Substitutions in a nanobody against a Bradyrhizobium DUF6894 protein

The target, a DUF6894 domain-containing protein from Bradyrhizobium or one domain of it: MPRYYFDTSDNEKFVPDDVGVEIASFEDVKREASRAMADFAKDVLPGSVVRTLAIVVRDGGGPVLRVGLRFEIEHAAVR

The starting nanobody: QVQLVESGGGLVQAGGSLKVSCAASGRTIDSYTMAWFRQAPGKEREFVSGIRARDRTAYADSVKGRFTISRDNTKNTVSLQMDSLKPEDTAVYYCAASPIYPSISRRAETYDYWGQGTQVTVSS

Predicted complex (target, then binder):
Amino acid sequence: MPRYYFDTSDNEKFVPDDVGVEIASFEDVKREASRAMADFAKDVLPGSVVRTLAIVVRDGGGPVLRVGLRFEIEHAAVR
Amino acid sequence: QVQLVESGGGLVQAGGSLKVSCAASGRTIDSYTMAWFRQAPGKEREFVSGIRARDRTAYADSVKGRFTISRDNTKNTVSLQMDSLKPEDTAVYYCAASPIYPSISRRAETYDYWGQGTQVTVSS
Repeated sequence: MPRYYFDTSDNEKFVPDDVGVEIASFEDVKREASRAMADFAKDVLPGSVVRTLAIVVRDGGGPVLRVGLRFEIEHAAVR
Repeated sequence: QVQLVESGGGLVQAGGSLKVSCAASGRTIDSYTMAWFRQAPGKEREFVSGIRARDRTAYADSVKGRFTISRDNTKNTVSLQMDSLKPEDTAVYYCAASPIYPSISRRAETYDYWGQGTQVTVSS
């Protein structure tokens, strides 16, 4: 099976994947990356005001997919 | 977010077995990569084993075939079964967690949450 590497970014914090995971199809890669982003966001967004997250998936030939999320809490103007 | 507490360490003779456990609270561990690291006196902290999803595991070469990592999502725990123990396995064993979902990192600096450690001593 092809091996894919899931690098993560949380604002300036970058975590390269040095293990990888074997995934049979690119459709499953997209699902795994999306699920990973949802879980990542669930863990880190509570308490945040502005946050930029990314997952970049690589294979033997380099990057093949990027999943990005920008989170922002904006205060209402006036009541 | 998640708090980790290790248990099960102790003294065991070479060739023996021991199981260490890591209890997580605050969040469910099924959204995390969980890992065991160890640190012997005067040595750097080193990767032992990691688990992500139900069937994604990794082991350091020095423990492969002797150690088995597992998790129990209903108890929110991860465990490390250590068989055929050697004196060189003597260390403080640390549980670590990271939200790096699809993979397992062997680098300590990538883990956000750490336990206090549990001592494992293997006598000859």

The target site combines helical residues (E32, A36, D39, F40, D43, V44), strand residues (F6, D7, T8, K13, V15, I55) and a loop running from P16 to I23. Numbering is sequential along each chain, with no antibody scheme. All structures and binding outcomes here are computed, and none comes from an assay. Each trial alters the incumbent, the best design so far. The first incumbent is the starting nanobody, which has no reliable modelled pose.

Trial 1. Problem: Does the I100Y, Y101T variant lose or gain predicted affinity relative to the incumbent? Solution: Neither, and it is set aside. The aromatic ring moves one position earlier in CDR3, but neither version docks convincingly, so there are no contacts to compare.

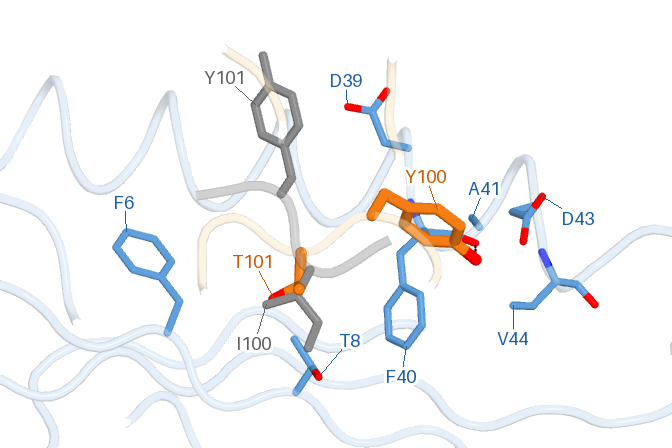
I100Y and Y101T near target F40 and D43, with old side chains gray, new ones orange and target residues blue. Dashes in these pictures mark polar contacts in a single prediction; the text follows the consensus of the predictions, so the two can differ.

Trial 2. Problem: What do P99E and D112T do to the binder's predicted affinity? Solution: They lower it. CDR3 gives up a rigid proline and acquires an acid there while losing another at 112. The placement remains uncertain, leaving the decline unexplained.

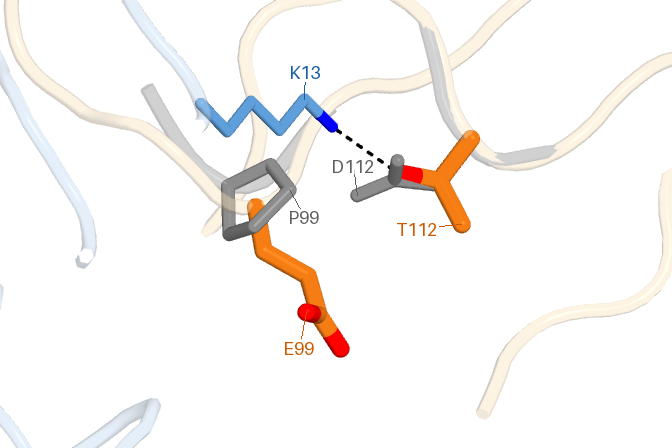
P99E and D112T with target K13, the old binder overlaid on the new pose.

Trial 3. Problem: Do S31Y and R107N do anything to modelled binding? Solution: Yes, they weaken it. CDR1 gains a bulky ring and CDR3 loses a positive charge, but without a dependable pose neither can be tied to a contact.

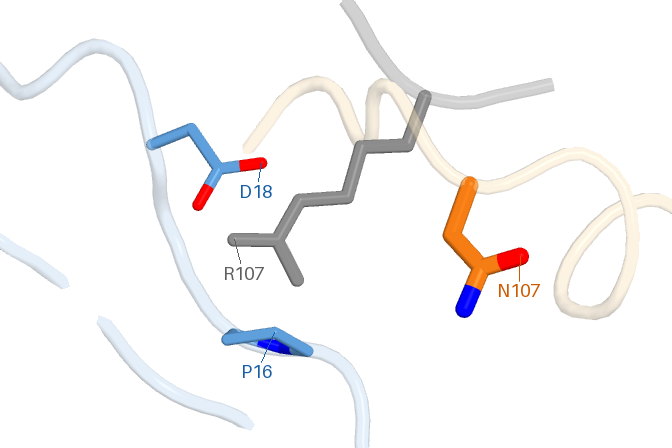
R107N with target P16 and D18.

Trial 4. Problem: Is the Y32I, S103N, R107N variant predicted to be a stronger binder? Solution: No, a weaker one. An aromatic leaves CDR1 and two amides enter CDR3, with docking still unresolved. R107N recurs from trial 3 but is never tested alone.

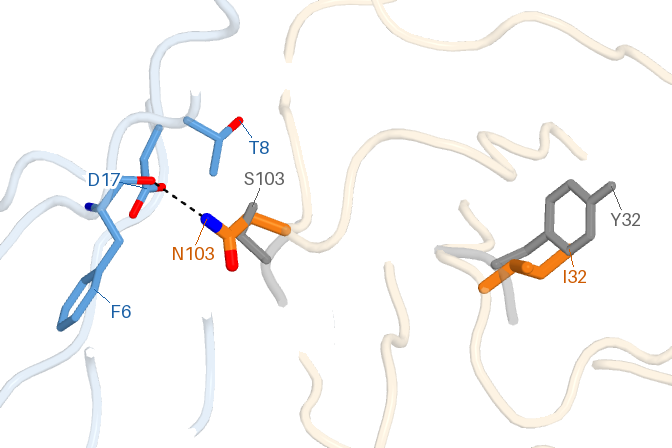
S103N and Y32I with target F6, T8 and D17, the old binder overlaid on the new pose.

Trial 5. Problem: Do R52I, Y101T and I104L improve predicted binding, or are they a liability? Solution: Neither; they are neutral, and the incumbent stays. A pose does emerge. In CDR3, T101 rests on target T8, while L104 lies against target V19 and pairs its backbone with that of target D18 through a hydrogen bond. I52, in CDR2, finds no consistent partner.

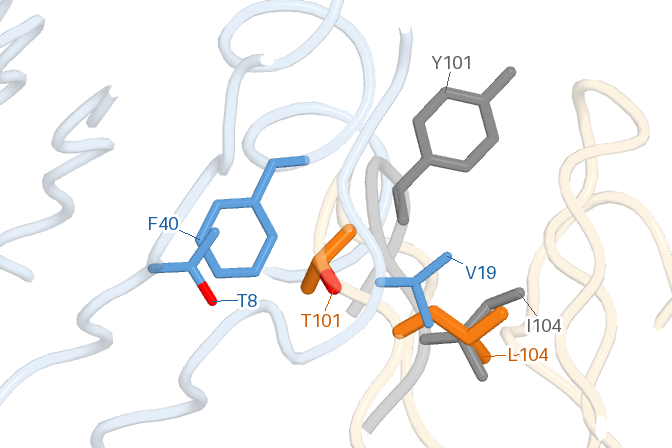
Y101T and I104L with target T8, V19 and F40, the old binder overlaid on the new pose.

Trial 6. Problem: Do R54G, S98L and P102I sacrifice predicted binding strength? Solution: No, strength improves greatly, and all three are carried forward. Where the previous incumbent has no settled pose, this design sets I102 of CDR3 against target T8 and V15. Isoleucine offers those strand residues a branched nonpolar surface and, unlike proline, has a backbone NH. G54 in CDR2 and L98 in CDR3 make no lasting contact, which suggests I102 matters, though it is not isolated.

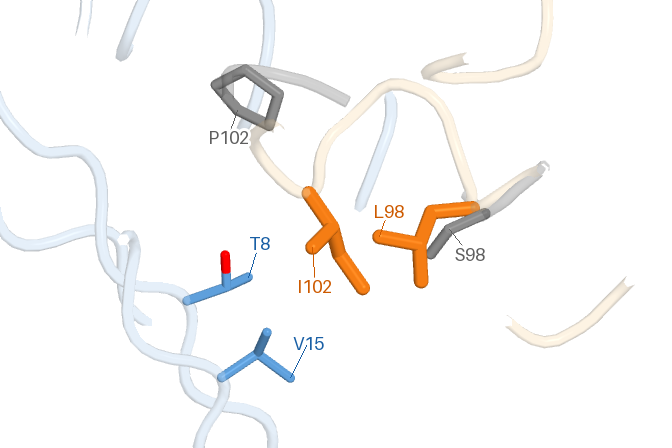
P102I and S98L with target T8 and V15, the old binder overlaid on the new pose.

Trial 7. Problem: Does the S31T, Y101T, I102P variant lose or gain predicted affinity? Solution: It loses a great deal. In the incumbent, binder Y101 lies along target A36, D39, F40 and D43, hydrogen-bonding to D43, while I102 covers target T8 and V15. With both replaced, no trustworthy pose remains. Binder S31 has no regular contact to lose.

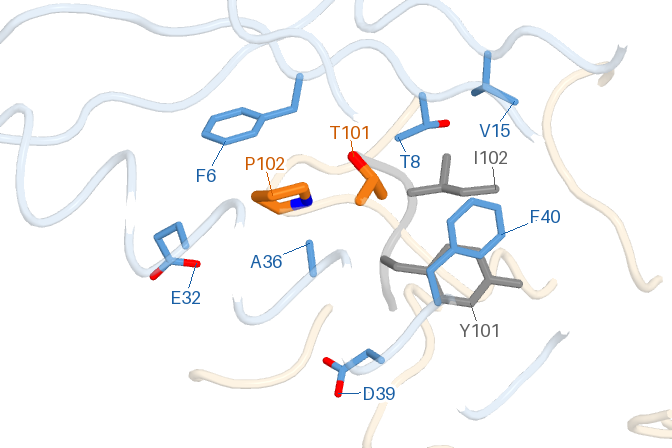
Y101T and I102P with target T8, V15, A36 and F40.

Trial 8. Problem: What do A53S, G54R and I102P do to predicted affinity? Solution: They lower it sharply. The binder shifts, and P102 meets target F6, A36 and I55 instead of T8 and V15. Binder R52 loses target F6 and V21 and its salt bridge to E32, while S53 and R54 hold nothing steadily. Two of trial 6's substitutions are undone here, so S98L appears insufficient for that gain.

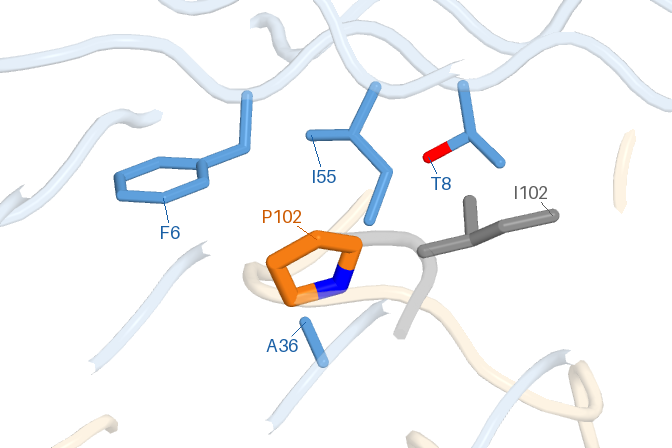
I102P with target F6, T8, A36 and I55, the old binder overlaid on the new pose.

Trial 9. Problem: Do Y101F and R106P do anything to modelled binding? Solution: Yes, they weaken it greatly, and the pose becomes unreliable. Phenylalanine lacks the hydroxyl available for bonding to target D43. In CDR3, R106 contacts target D18 and V19 and hydrogen-bonds to D18 through its backbone, which proline could disrupt. Either change may be responsible.

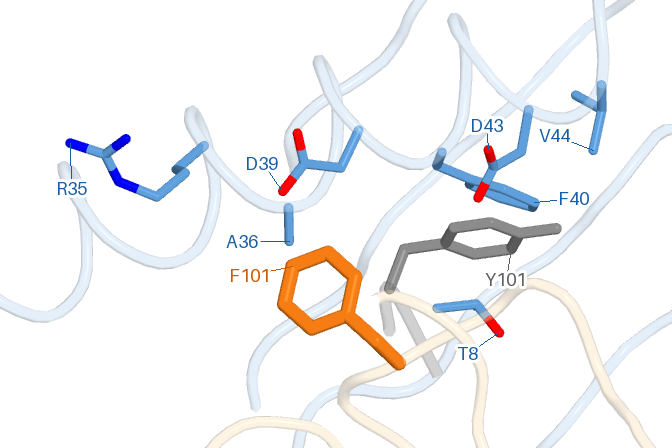
Y101F with target A36, D39, F40 and D43.

Trial 10. Problem: Is the A53G, Y101M, I102E variant predicted to be a stronger binder? Solution: No, it is far weaker, with no credible docking. Methionine replaces the ring lying on the target helix, and glutamate puts a charge where isoleucine meets target T8 and V15, plausibly a poor match. Binder A53 only grazes target E32, so it has little contact to lose.

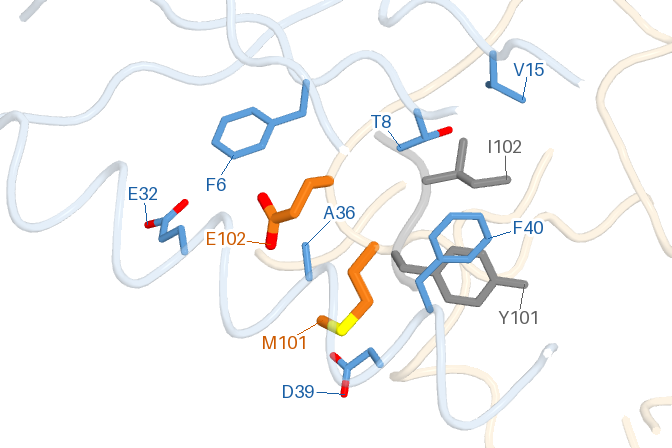
Y101M and I102E with target T8, V15, A36 and F40.

Trial 11. Problem: Do R52D, Y101N and R106S improve predicted binding, or are they a liability? Solution: They are a severe liability, and the pose moves. D52 gives up arginine's contacts with target F6, V21 and E32, and an acid is likely unwelcome near E32. N101 retains only target A36, hydrogen-bonding to its backbone. S106 merely brushes target D18 and V19.

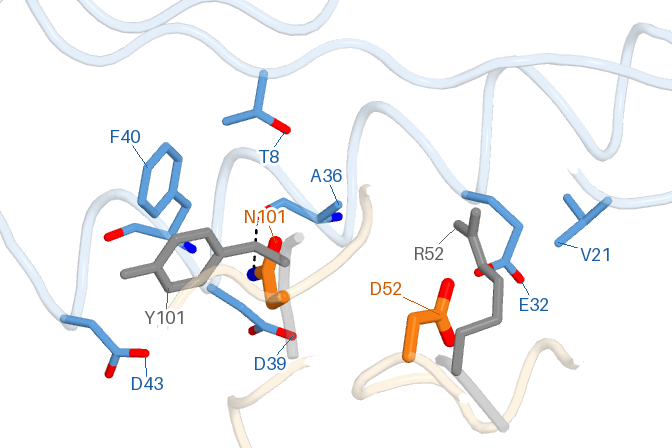
Y101N and R52D with target V21, E32, A36 and D43.

Trial 12. Problem: Do R52N, R56S and S103V sacrifice predicted binding strength? Solution: Yes, heavily. Both CDR2 arginines lose their salt bridges to target E32. N52 scarcely reaches target V21, and S56 abandons V21 and I23. In CDR3, V103 touches target F6 and D17 but cannot reproduce serine's hydrogen bond to D17. The binder shifts, and its Y101 loses target F40 and the bond to D43.

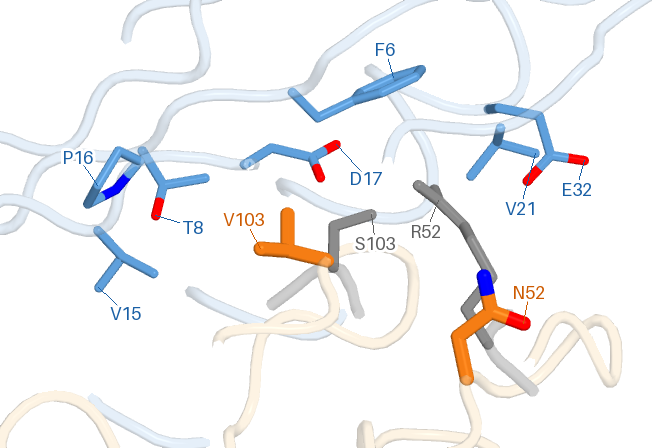
S103V and R52N with target F6, D17, V21 and E32.

Trial 13. Problem: Does the Y101T, I102P variant lose or gain predicted affinity? Solution: It loses a great deal. The helix contacts of Y101 and the strand contacts of I102 again give way to an uncertain pose. Trial 7's collapse therefore does not require S31T, but these two substitutions remain unseparated.

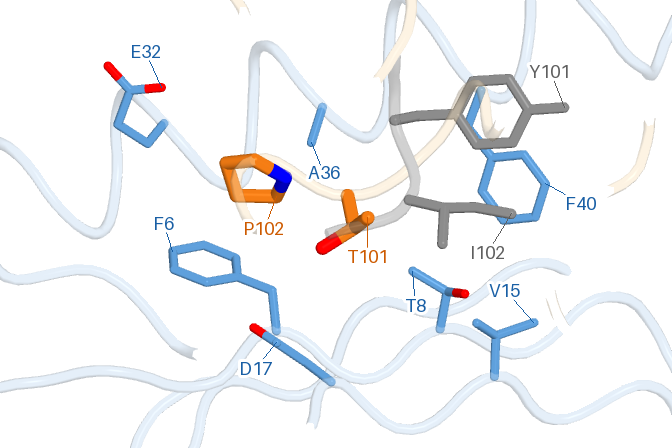
Y101T and I102P with target F6, T8, V15 and F40.

Trial 14. Problem: What do Y101F, S103D and I104V do to predicted affinity? Solution: They lower it steeply, leaving no firm pose. Position 101 again loses its hydroxyl, and valine shortens the side chain resting on target V19. Aspartate replaces a serine that hydrogen-bonds to target D17, so charge repulsion may contribute.

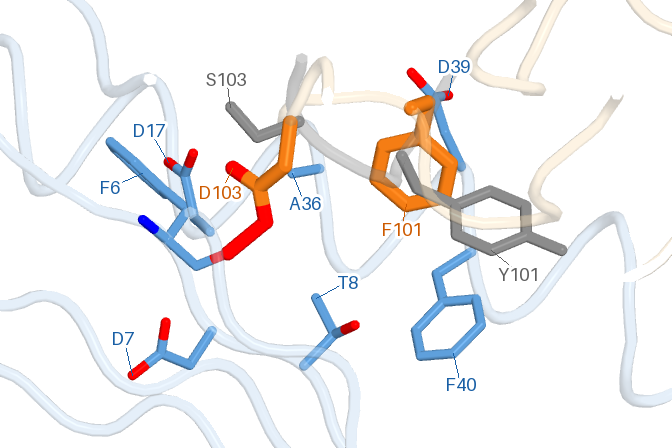
Y101F and S103D with target T8, D17, D39 and F40.

Trial 15. Problem: Do A58M and R106H do anything to modelled binding? Solution: Yes, they weaken it. M58 in CDR2 turns a glancing contact with target V19 into a fuller one. H106 keeps V19 and the backbone hydrogen bond to target D18 but no longer lies against D18, and binder R52 loses target F6. Arginine's length and charge may suit this acidic loop better.

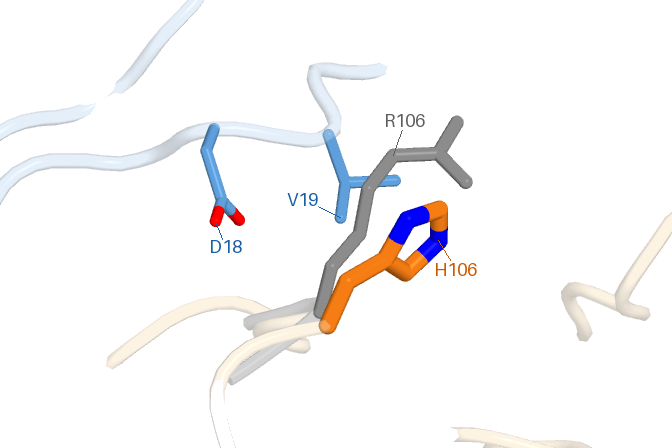
R106H with target D18 and V19.

Trial 16. Problem: Is the I104L, R107Y variant predicted to be a stronger binder? Solution: Yes, stronger, and it becomes the incumbent. L104 keeps the nonpolar contact with target V19, while Y107 settles against target D18, which arginine only skims. Binder R106 loses V19. The ring's broader contact may help, though leucine could also fit better.

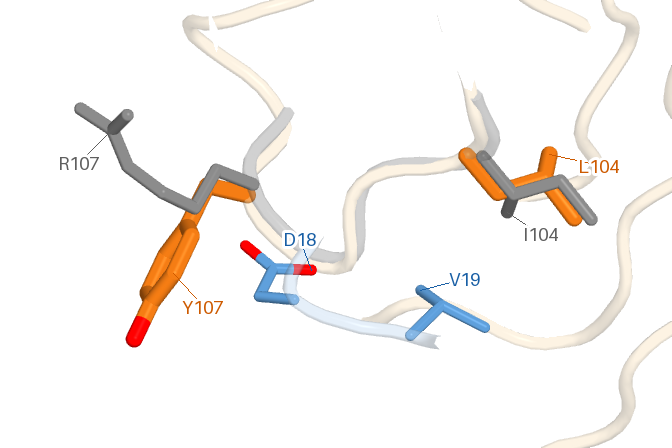
I104L and R107Y with target D18 and V19.

Trial 17. Problem: Do A53S, I100Y and Y101T improve predicted binding, or are they a liability? Solution: They improve it, and all are carried forward. The pose shifts. Y100 covers target F40, D43 and V44, whereas isoleucine touches D39. T101 leaves the helix for target T8 and V15, and S53 trades a faint touch on target E32 for F40. Binder R52 exchanges its E32 salt bridge for a hydrogen bond to the backbone of target G20. The ring at 100 seems to take over the helix from Y101. The same CDR3 pair is neutral in trial 1, so its value probably depends on other substitutions.

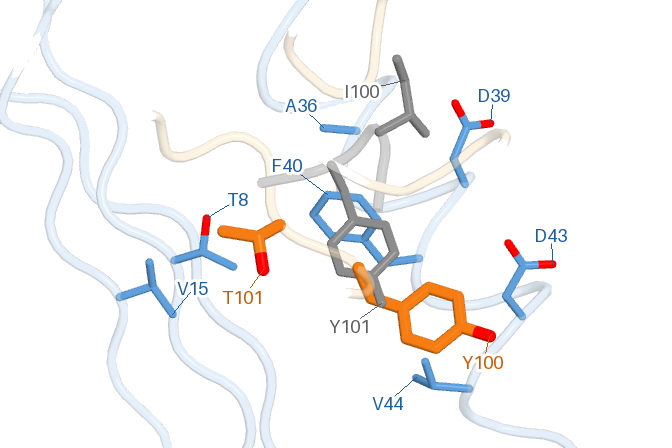
Y101T and I100Y with target T8, V15, F40, D43 and V44.

Trial 18. Problem: Do S53A, Y100F and Y107K sacrifice predicted binding strength? Solution: Yes, by a wide margin. A53 loses target F40, as does binder S31, and K107 hardly meets target D18 despite its opposite charge. F100 keeps F40 but leaves target D43 and V44 for T8, S9, D10, K13 and V15. Tyrosine's polar tip may favor the position beside D43, though no variant tests that alone.

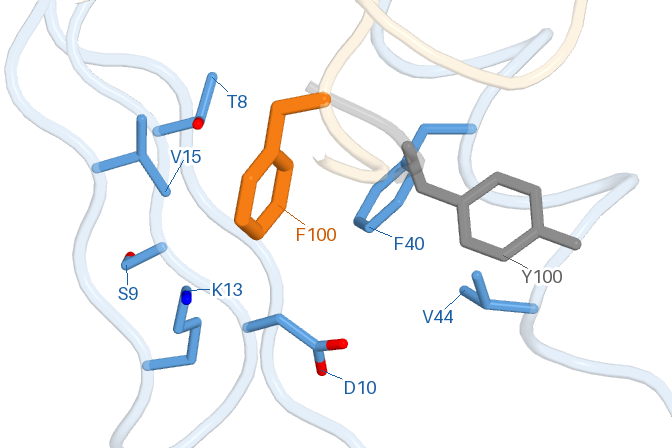
Y100F with target T8, K13, V15, F40 and V44.

The best design is the trial 17 variant, which carries A53S, R54G, S98L, I100Y, Y101T, P102I, I104L and R107Y. It has a confident modelled interface and is predicted to bind far better than the start.

Its sequence: QVQLVESGGGLVQAGGSLKVSCAASGRTIDSYTMAWFRQAPGKEREFVSGIRSGDRTAYADSVKGRFTISRDNTKNTVSLQMDSLKPEDTAVYYCAALPYTISLSRYAETYDYWGQGTQVTVSS

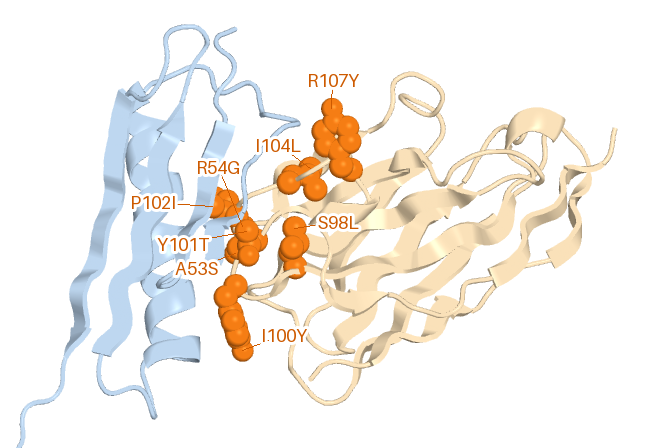
The final complex, with the target pale blue, the binder pale orange and side chains that differ from the start as orange spheres.

For this target, the predictions favor a CDR3 that spans helix, strands and loop. Isoleucine at 102 ends up among target F6, E32, A36, F40 and I55, with a backbone hydrogen bond to T8. A tyrosine covers target F40 and D43, in the best design from position 100, leaving the smaller T101 to meet T8 and V15. The small, polar S103 hydrogen-bonds to target T8 and the backbones of F6 and V15.

Along the target loop, they favor leucine at 104 against V19, with binder S105, R106 and Y107 gathered around D18. Arginines at 52 and 56 suit the acidic surface, forming salt bridges to target D17 and E32 respectively while both lie against V21. Binder S31 and S53 support the contact with target F40, and binder D112 pairs with target K13.

The predictions disfavor variants with proline or glutamate at 102, proline at 106, acids at 52 or 103, replacement of the arginines at 52, 56 or 106, or phenylalanine in place of the helix-facing tyrosine. Each of these is tested only alongside other substitutions, so the individual warnings are inferences.